The target is the YaeQ protein from Spongiibacter, or possibly one domain of it: MALTATVFKASLDISDLRRHHYQHYAFTIARHPSETDERMMLRLLAFALFAHQDLEFTRGISDTDEPDLWLKAPSGEIELWVELGNPSSKRLRRARSLASKIMVVSYGGRTAEQWWLENERELRGFKSLSLIEIAQTESQALAEMAQRNMRLQFTLDEDSIWVSDQNTSLEIQAQLRLGDWAI

The starting design is a 64-residue minibinder: MSDAEKLAKALLKNLEMNSDPGMIKLVAYQLEKIKDDPDAKKAVKEEFKDNPIAKELAEKYLDQ

This is the structural model for those sequences.
């Protein structure tokens, strides 16, 4: 429902130095009424991490059967399933049966830490799952960059994520807990 | 366009967006990582030559 969602415009310049992917992307992104700026901006970060012309934002928070982003092969098979937050192990087991790779971008400070401790043993058994945690101060700083018309530059290397606009440059040093955060 | 040229253009584009301390740190960090890569150094020096801030950074980190 367009009446309840807020539409943002995003112009992203992605410089992924790990895979030499240098691409401009421009699109709209809808913030659901129950979604925070923090979550919306983390959707943009996830897009930058796995940027591809076929990477799509899904219905996300408004549809419990979909991830936040996915990348599908031409055959319709889901190659990458991206989750934001602290999804249940049941949800992740379902994603495992549907997608070749899963990426979880966890955030929320103490809540994310507790979620990790409660689920670590089971998640370590997933062979196709990667998990990064974004520190609360970093995800909150990223949230402060939200604007209706955003021009953002993402620079990604093996050590960190840099996000910049006309006023601010933010370094995010995501903690890799499982797998590999590069595709 | 080569990967070295793409890197150089990306770094310059970042500096042209803003030159706050965080951006300077980012560019300095990337210049340090390529200081022993002749193709990347050449591409960066060429791309940075007409922007005073960028040129100064290239001289500081790639000529030293």
């Amino acid at each position: 429902m367009a009446l309840t969602a807020t539409v943002f415009k995003a112009s992203l310049d992605i410089s992924d130095l790990r895979r030499h992917h240098y691409q401009h992307y421009a699109f709209t992104i809808a913030r659901h009424p129950s979604e925070t700026d923090e979550r919306m901006m983390l959707r943009l970060l996830a897009f930058a991490l796995f940027a591809h012309q076929d990477l799509e934002f899904t219905r996300g928070i408004s549809d419990t059967d979909e991830p936040d982003l996915w990348l599908k092969a031409p055959s319709g098979e889901i190659e990458l399933w991206v989750e934001l937050g602290n999804p249940s192990s049941k949800r992740l087991r379902r994603a495992r049966s549907l997608a070749s790779k899963i990426m979880v971008v966890s955030y929320g400070g103490r809540t994310a830490e507790q979620w990790w401790l409660e689920n670590e043993r089971e998640l370590r058994g997933f062979k196709s799952l990667s998990l990064i945690e974004i520190a609360q101060t970093e995800s909150q700083a990223l949230a402060e960059m939200a604007q209706r018309n955003m021009r953002l530059q993402f620079t990604l290397d093996e050590d960190s994520i840099w996000v910049s606009d006309q006023n601010t440059s933010l370094e995010i040093q995501a903690q890799l807990r499982l797998g590999d955060w590069a595709i | 366009m080569s990967d070295a040229e793409k890197l150089a253009k990306a770094l310059l584009k970042n500096l042209e967006m803003n030159s706050d301390p965080g951006m300077i740190k980012l560019v300095a960090y990337q210049l340090e990582k390529i200081k022993d890569d002749p193709d990347a150094k050449k591409a960066v020096k060429e791309e940075f030559k007409d922007n005073p801030i960028a040129k100064e950074l290239a001289e500081k980190y790639l000529d030293q």

The site consists mainly of β-strands and adjoining loops, where the target's Leu17, Tyr22 and Trp162 offer nonpolar surface among polar and charged residues. The binder meets it with two helices and their connecting loop. All structures and effects on binding described here are computed predictions, and none has been measured in a laboratory. Each round makes one or more swaps in the best binder so far, called the reference, and is judged against it.

Round 1 changes asparagine 14 to glutamate and glycine 22 to lysine. Asn14, in helix 1, hydrogen-bonds to the target's Gln153 and Thr155, while Gly22, in helix 2, grazes its Trp162 and Ser169. With these swaps, the binder is predicted to hold the target far less firmly, and the reference stays. No reliable bound arrangement emerges. A new charge may be hard to accommodate at either position, but the effects cannot be separated.

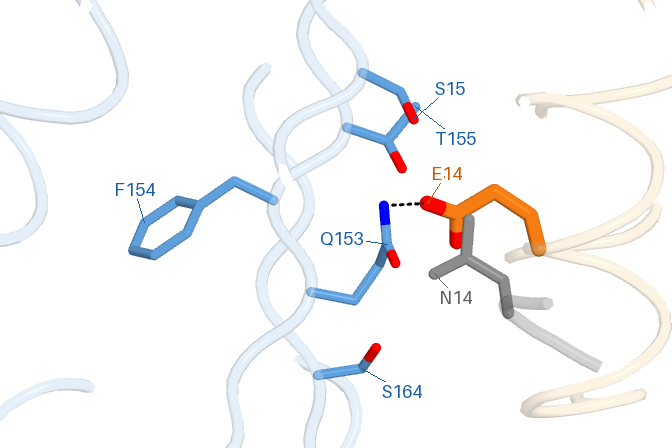
Asparagine 14 to glutamate near target Gln153 and Thr155, with the old side chain gray, the new one orange and target residues blue. Each close-up shows one of several predicted models, with close polar atoms joined by dashes; some don't hold up in repeat predictions, and the text doesn't count them.

Round 2 changes leucine 26 to methionine in helix 2, where the leucine rests on target Thr155 and Trp162. The swap is expected to improve binding and is carried forward. Met26 keeps both partners, and its flexible chain may fit them better than branched leucine does. The gain comes despite binder Asn14 losing its hydrogen bond to target Thr155.

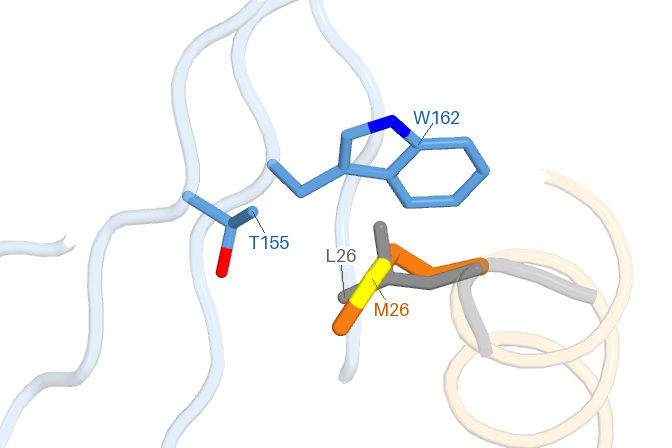
Leucine 26 to methionine beside target Thr155 and Trp162.

Round 3 changes alanine 10 to glutamate in helix 1, where the methyl group meets target Tyr22. For this swap, the model expects binding to fall sharply, and alanine stays. The binder can no longer be placed with any certainty, suggesting that a longer, charged side chain does not fit here.

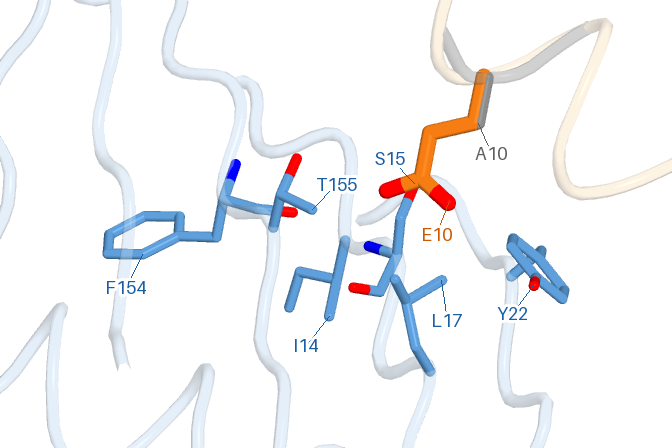
Alanine 10 to glutamate, laid onto the reference pose, near target Ser15, Leu17 and Tyr22.

Round 4 changes tyrosine 29 to lysine in helix 2, where the tyrosine hydrogen-bonds to target Asp159. With lysine, the modelled binder holds the target about as firmly, so the reference is unchanged. Lys29 forms salt bridges with target Asp157 and Asp159. Such pairs compete with water, which may explain why they bring no clear gain.

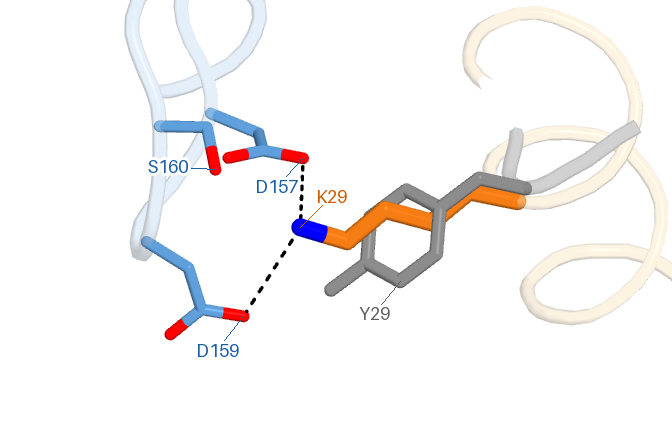
Tyrosine 29 to lysine near target Asp157 and Asp159.

Round 5 changes aspartate 3 to asparagine, lysine 6 to glutamine and methionine 17 to phenylalanine, all in helix 1. Asp3 touches target His20, Lys6 touches target Tyr22, and Met17 lies across target Arg151, Gln153, Asp165 and Gln166. The combination is expected to strengthen binding and becomes the reference. Asn3 adds a hydrogen bond to target His20, Gln6 keeps its predecessor's contact, and Phe17 also reaches target Ser164. The flat ring plausibly covers this patch better, although no single swap can be credited.

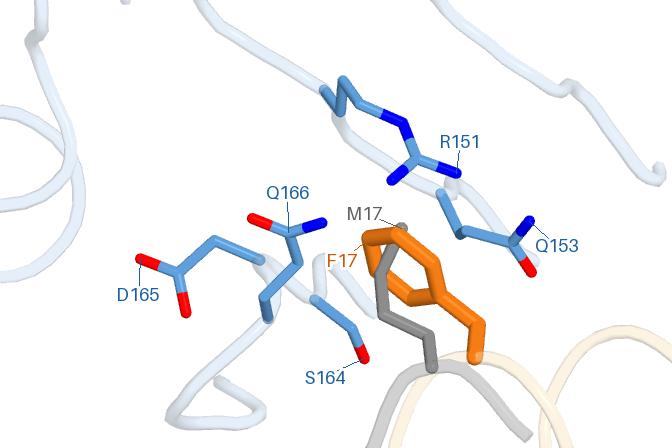
Methionine 17 to phenylalanine among target Arg151, Gln153, Ser164, Asp165 and Gln166.

Round 6 changes alanine 10 to tyrosine and methionine 26 to serine. Ala10 sits against target Tyr22, and Met26 against target Thr155 and Trp162. For this pair, the model expects binding to fall steeply, and neither swap is kept. The binder shifts, with Tyr10 meeting target Ile14, Tyr22 and Gln23, and Ser26 moving to target Gln153. Extra bulk at position 10, lost nonpolar surface at 26, or both may displace the helices.

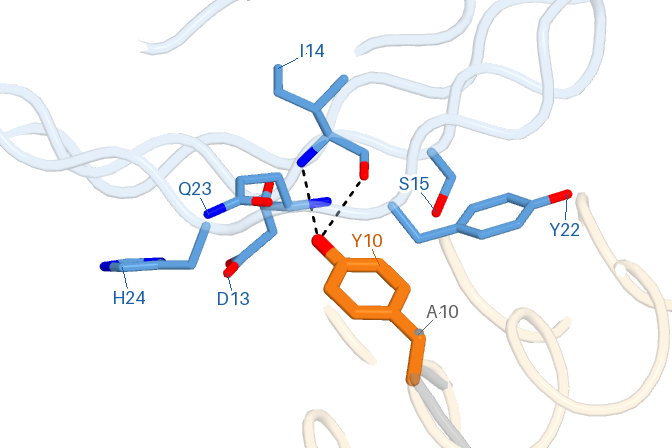
Alanine 10 to tyrosine, with the earlier binder laid onto the new pose, near target Ile14, Tyr22 and Gln23.

Round 7 changes glutamine 6 to methionine, where the glutamine leans on target Tyr22. With this swap, the binder is predicted to hold on about as firmly, and glutamine stays. Met6 touches the same ring, while binder Asn3 loses its hydrogen bond to target His20. Greater hydrophobicity here seems to offer little.

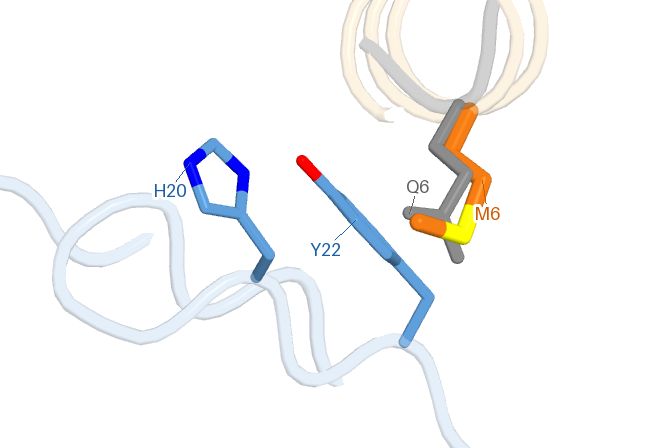
Glutamine 6 to methionine beside target His20 and Tyr22.

Round 8 changes lysine 13 to phenylalanine in helix 1, where the lysine forms a salt bridge with target Asp13. The swap is expected to weaken binding and is dropped. Phe13 lies against target Asp13 and Gln153 without the bridge. Its ring may shield these polar groups from water while offering no hydrogen bond in return.

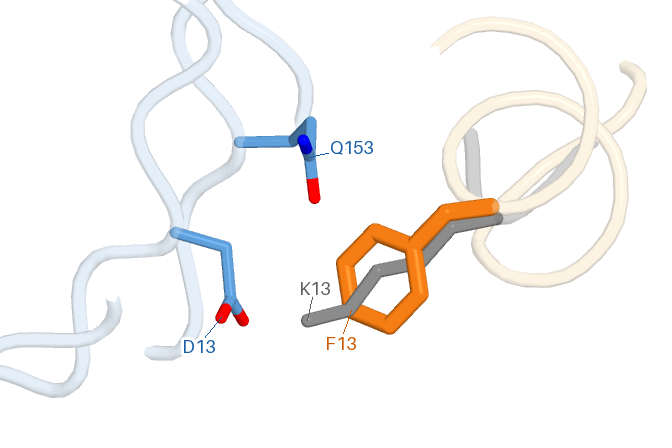
Lysine 13 to phenylalanine beside target Asp13 and Gln153.

Round 9 changes tyrosine 29 to lysine and glutamine 30 to isoleucine in helix 2. Tyr29 hydrogen-bonds to target Asp159, while Gln30 touches target Leu17 and hydrogen-bonds to target Asp157. For these swaps, the model expects binding to rise, and both enter the reference. Lys29 now lies along target Trp162 and pairs with target Glu171, and Ile30 rests on target Leu17. Because the lysine made little difference in round 4, a better nonpolar match at position 30 is the likelier cause, though the lysine's new partners may contribute.

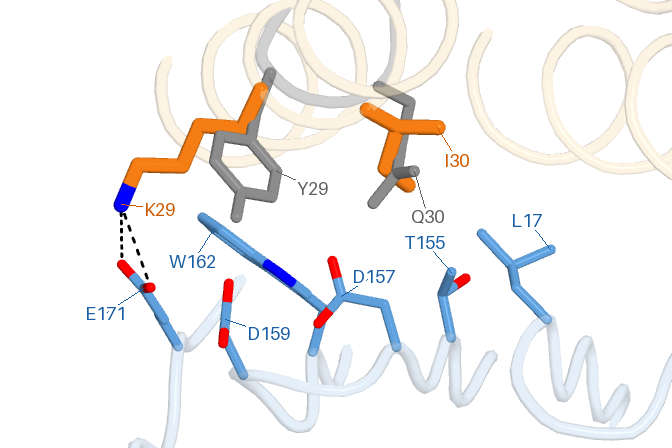
Glutamine 30 to isoleucine and tyrosine 29 to lysine near target Leu17, Asp157, Trp162 and Glu171.

Round 10 changes asparagine 3 to aspartate, glutamine 6 to lysine and asparagine 18 to serine. Asn3 and Gln6 touch target His20 and Tyr22, respectively, and Asn18, in the loop, hydrogen-bonds to the backbone of target Asp165. With these swaps, the modelled binder holds the target less firmly, and the reference stands. Positions 3 and 6 keep their partners, but Ser18 bonds to the backbone of target Gln166 instead. Binder Asp20 loses contact with target Thr168, and binder Lys25 loses its salt bridge to target Glu171. The shorter serine may reposition the loop, although the two reversions could also matter.

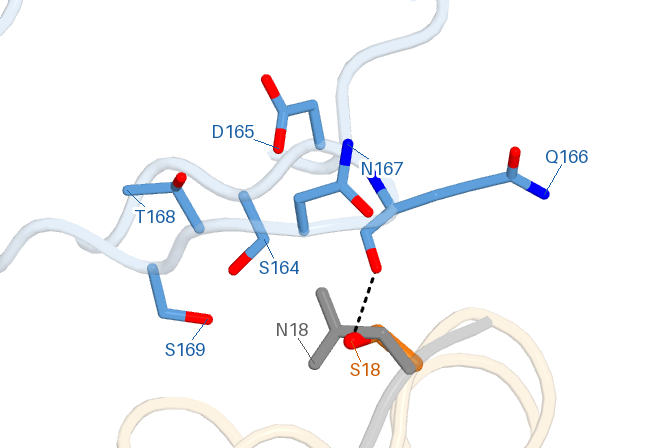
Asparagine 18 to serine near target Asp165, Gln166 and Thr168.

Round 11 changes alanine 10 to isoleucine, asparagine 14 to aspartate and asparagine 18 to valine. Ala10 touches target Tyr22, Asn14 hydrogen-bonds to target Gln153 and Thr155, and Asn18 bonds to the backbone of target Asp165. The set is expected to weaken binding greatly and is discarded. There is no dependable pose to interpret. Crowding at position 10 and the removal of amide hydrogen-bond donors at 14 and 18 are all possible causes.

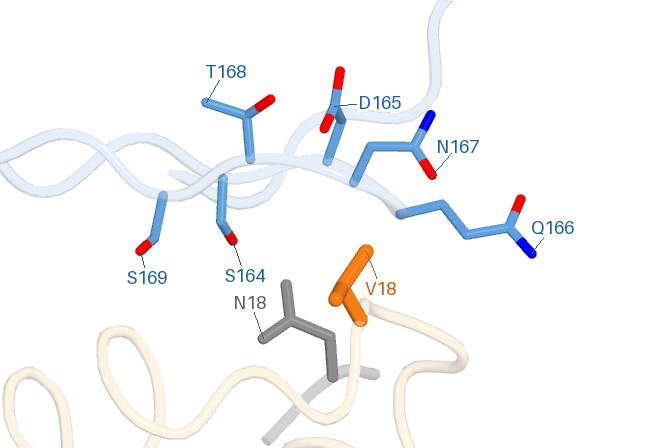
Asparagine 18 to valine near target Asp165, Gln166 and Asn167.

Round 12 changes alanine 10 to glycine, removing the methyl group that meets target Tyr22. For this swap, the model expects binding to fall, so alanine is retained. Gly10 loses that contact and only brushes target Ser15. The methyl probably fills a small space, and glycine may also make the helix less stable.

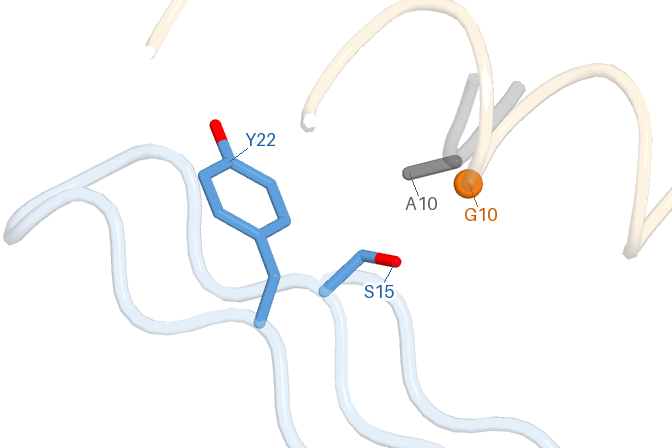
Alanine 10 to glycine beside target Ser15 and Tyr22.

Round 13 changes phenylalanine 17 to histidine and lysine 29 to histidine. Phe17 covers target Arg151, Gln153 and Ser164 through Gln166, while Lys29 engages target Trp162 and Glu171. With the histidines, the binder is predicted to grip less firmly, and neither is kept. His17 gains a hydrogen bond to the backbone of target Asp165 but leaves target Arg151 and Ser164. His29 trades the lysine's contacts for hydrogen bonds to target Asp157 and Ser160. The new bonds apparently do not repay the lost packing and charge pairing.

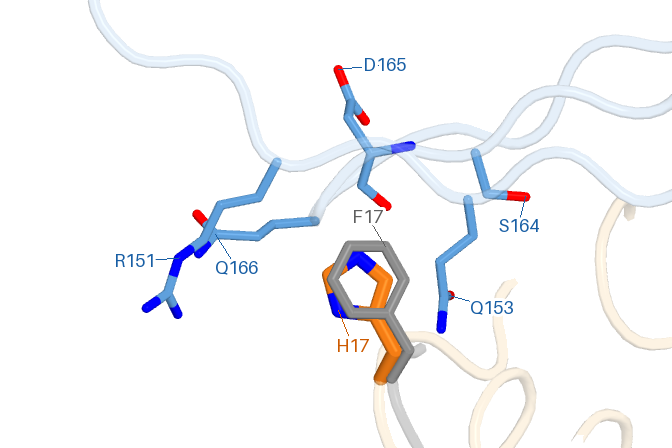
Phenylalanine 17 to histidine near target Arg151, Ser164 and Asp165.

Round 14 changes leucine 7 to valine, phenylalanine 17 to tryptophan and isoleucine 30 to leucine. Leu7, in helix 1, and Ile30 both touch target Leu17, and Phe17 covers the patch around target Ser164. These swaps are expected to weaken binding, leaving the reference in place. Val7 scarcely reaches the target, while Leu30 meets target Leu17 and Asp157. Trp17 hydrogen-bonds to the backbone of target Asp165 but loses target Ser164. A poorer fit at position 7 or 17 is plausible, though no swap is isolated.

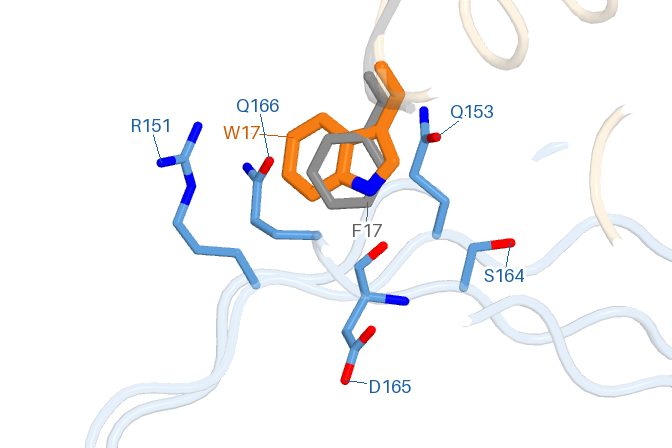
Phenylalanine 17 to tryptophan near target Gln153, Ser164 and Asp165.

Round 15 changes lysine 13 to asparagine, replacing the salt-bridge partner of target Asp13. For this swap, the model expects binding to hold roughly steady, and the reference keeps lysine. Asn13 makes only glancing contact with target Asp13 and Gln153. The bridge therefore seems dispensable, which points to the ring itself as the problem in round 8.

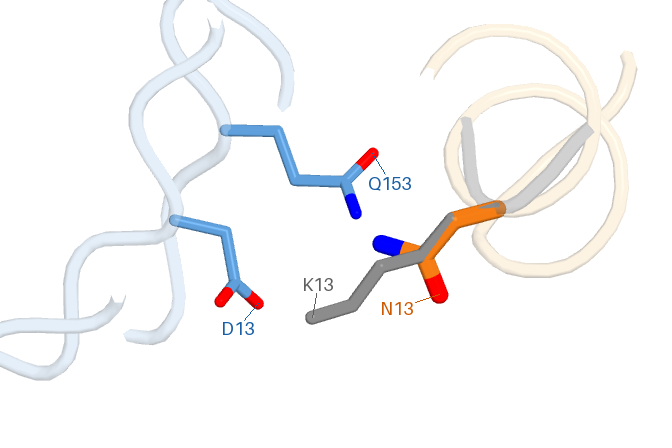
Lysine 13 to asparagine beside target Asp13 and Gln153.

The best design overall is the reference established in round 9: MSNAEQLAKALLKNLEFNSDPGMIKMVAKILEKIKDDPDAKKAVKEEFKDNPIAKELAEKYLDQ

It differs from the start by Asn3, Gln6, Phe17, Met26, Lys29 and Ile30. It is predicted to bind far better, and its interface is modelled with confidence.

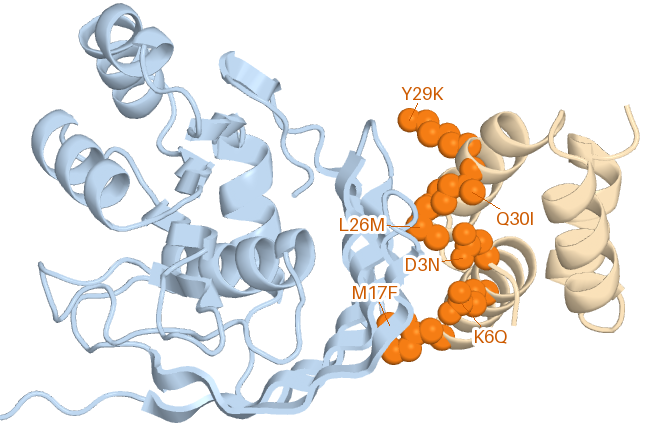
The final complex, with the target pale blue, the binder pale orange and side chains that differ from the start as orange spheres.

For this target, the predictions favor well-fitted nonpolar side chains on both helices: methionine at binder position 26 against target Thr155 and Trp162, and alanine at 10 against target Tyr22. Combined swaps also support phenylalanine at 17 over the patch around target Gln153 and Ser164, and leucine at 7 and isoleucine at 30 against target Leu17. The favored polar contacts come from binder Asn14 and Asn18, likewise varied only in combination, and from the unvaried Asp20, which hydrogen-bonds to target Ser169. Binder lysines 25, 29 and 33 complement the target's Glu171, Asp157 and Asp159, although added salt bridges alone bring no clear predicted gain.

Binder position 6 accepts glutamine or methionine, and position 13 accepts lysine or asparagine. The predictions disfavor glycine or anything larger than alanine among the residues tried at 10, and phenylalanine at 13. With less certainty about individual causes, they also disfavor an acidic residue at 14, shorter side chains at 7, 18 or 26, and histidine or tryptophan at 17.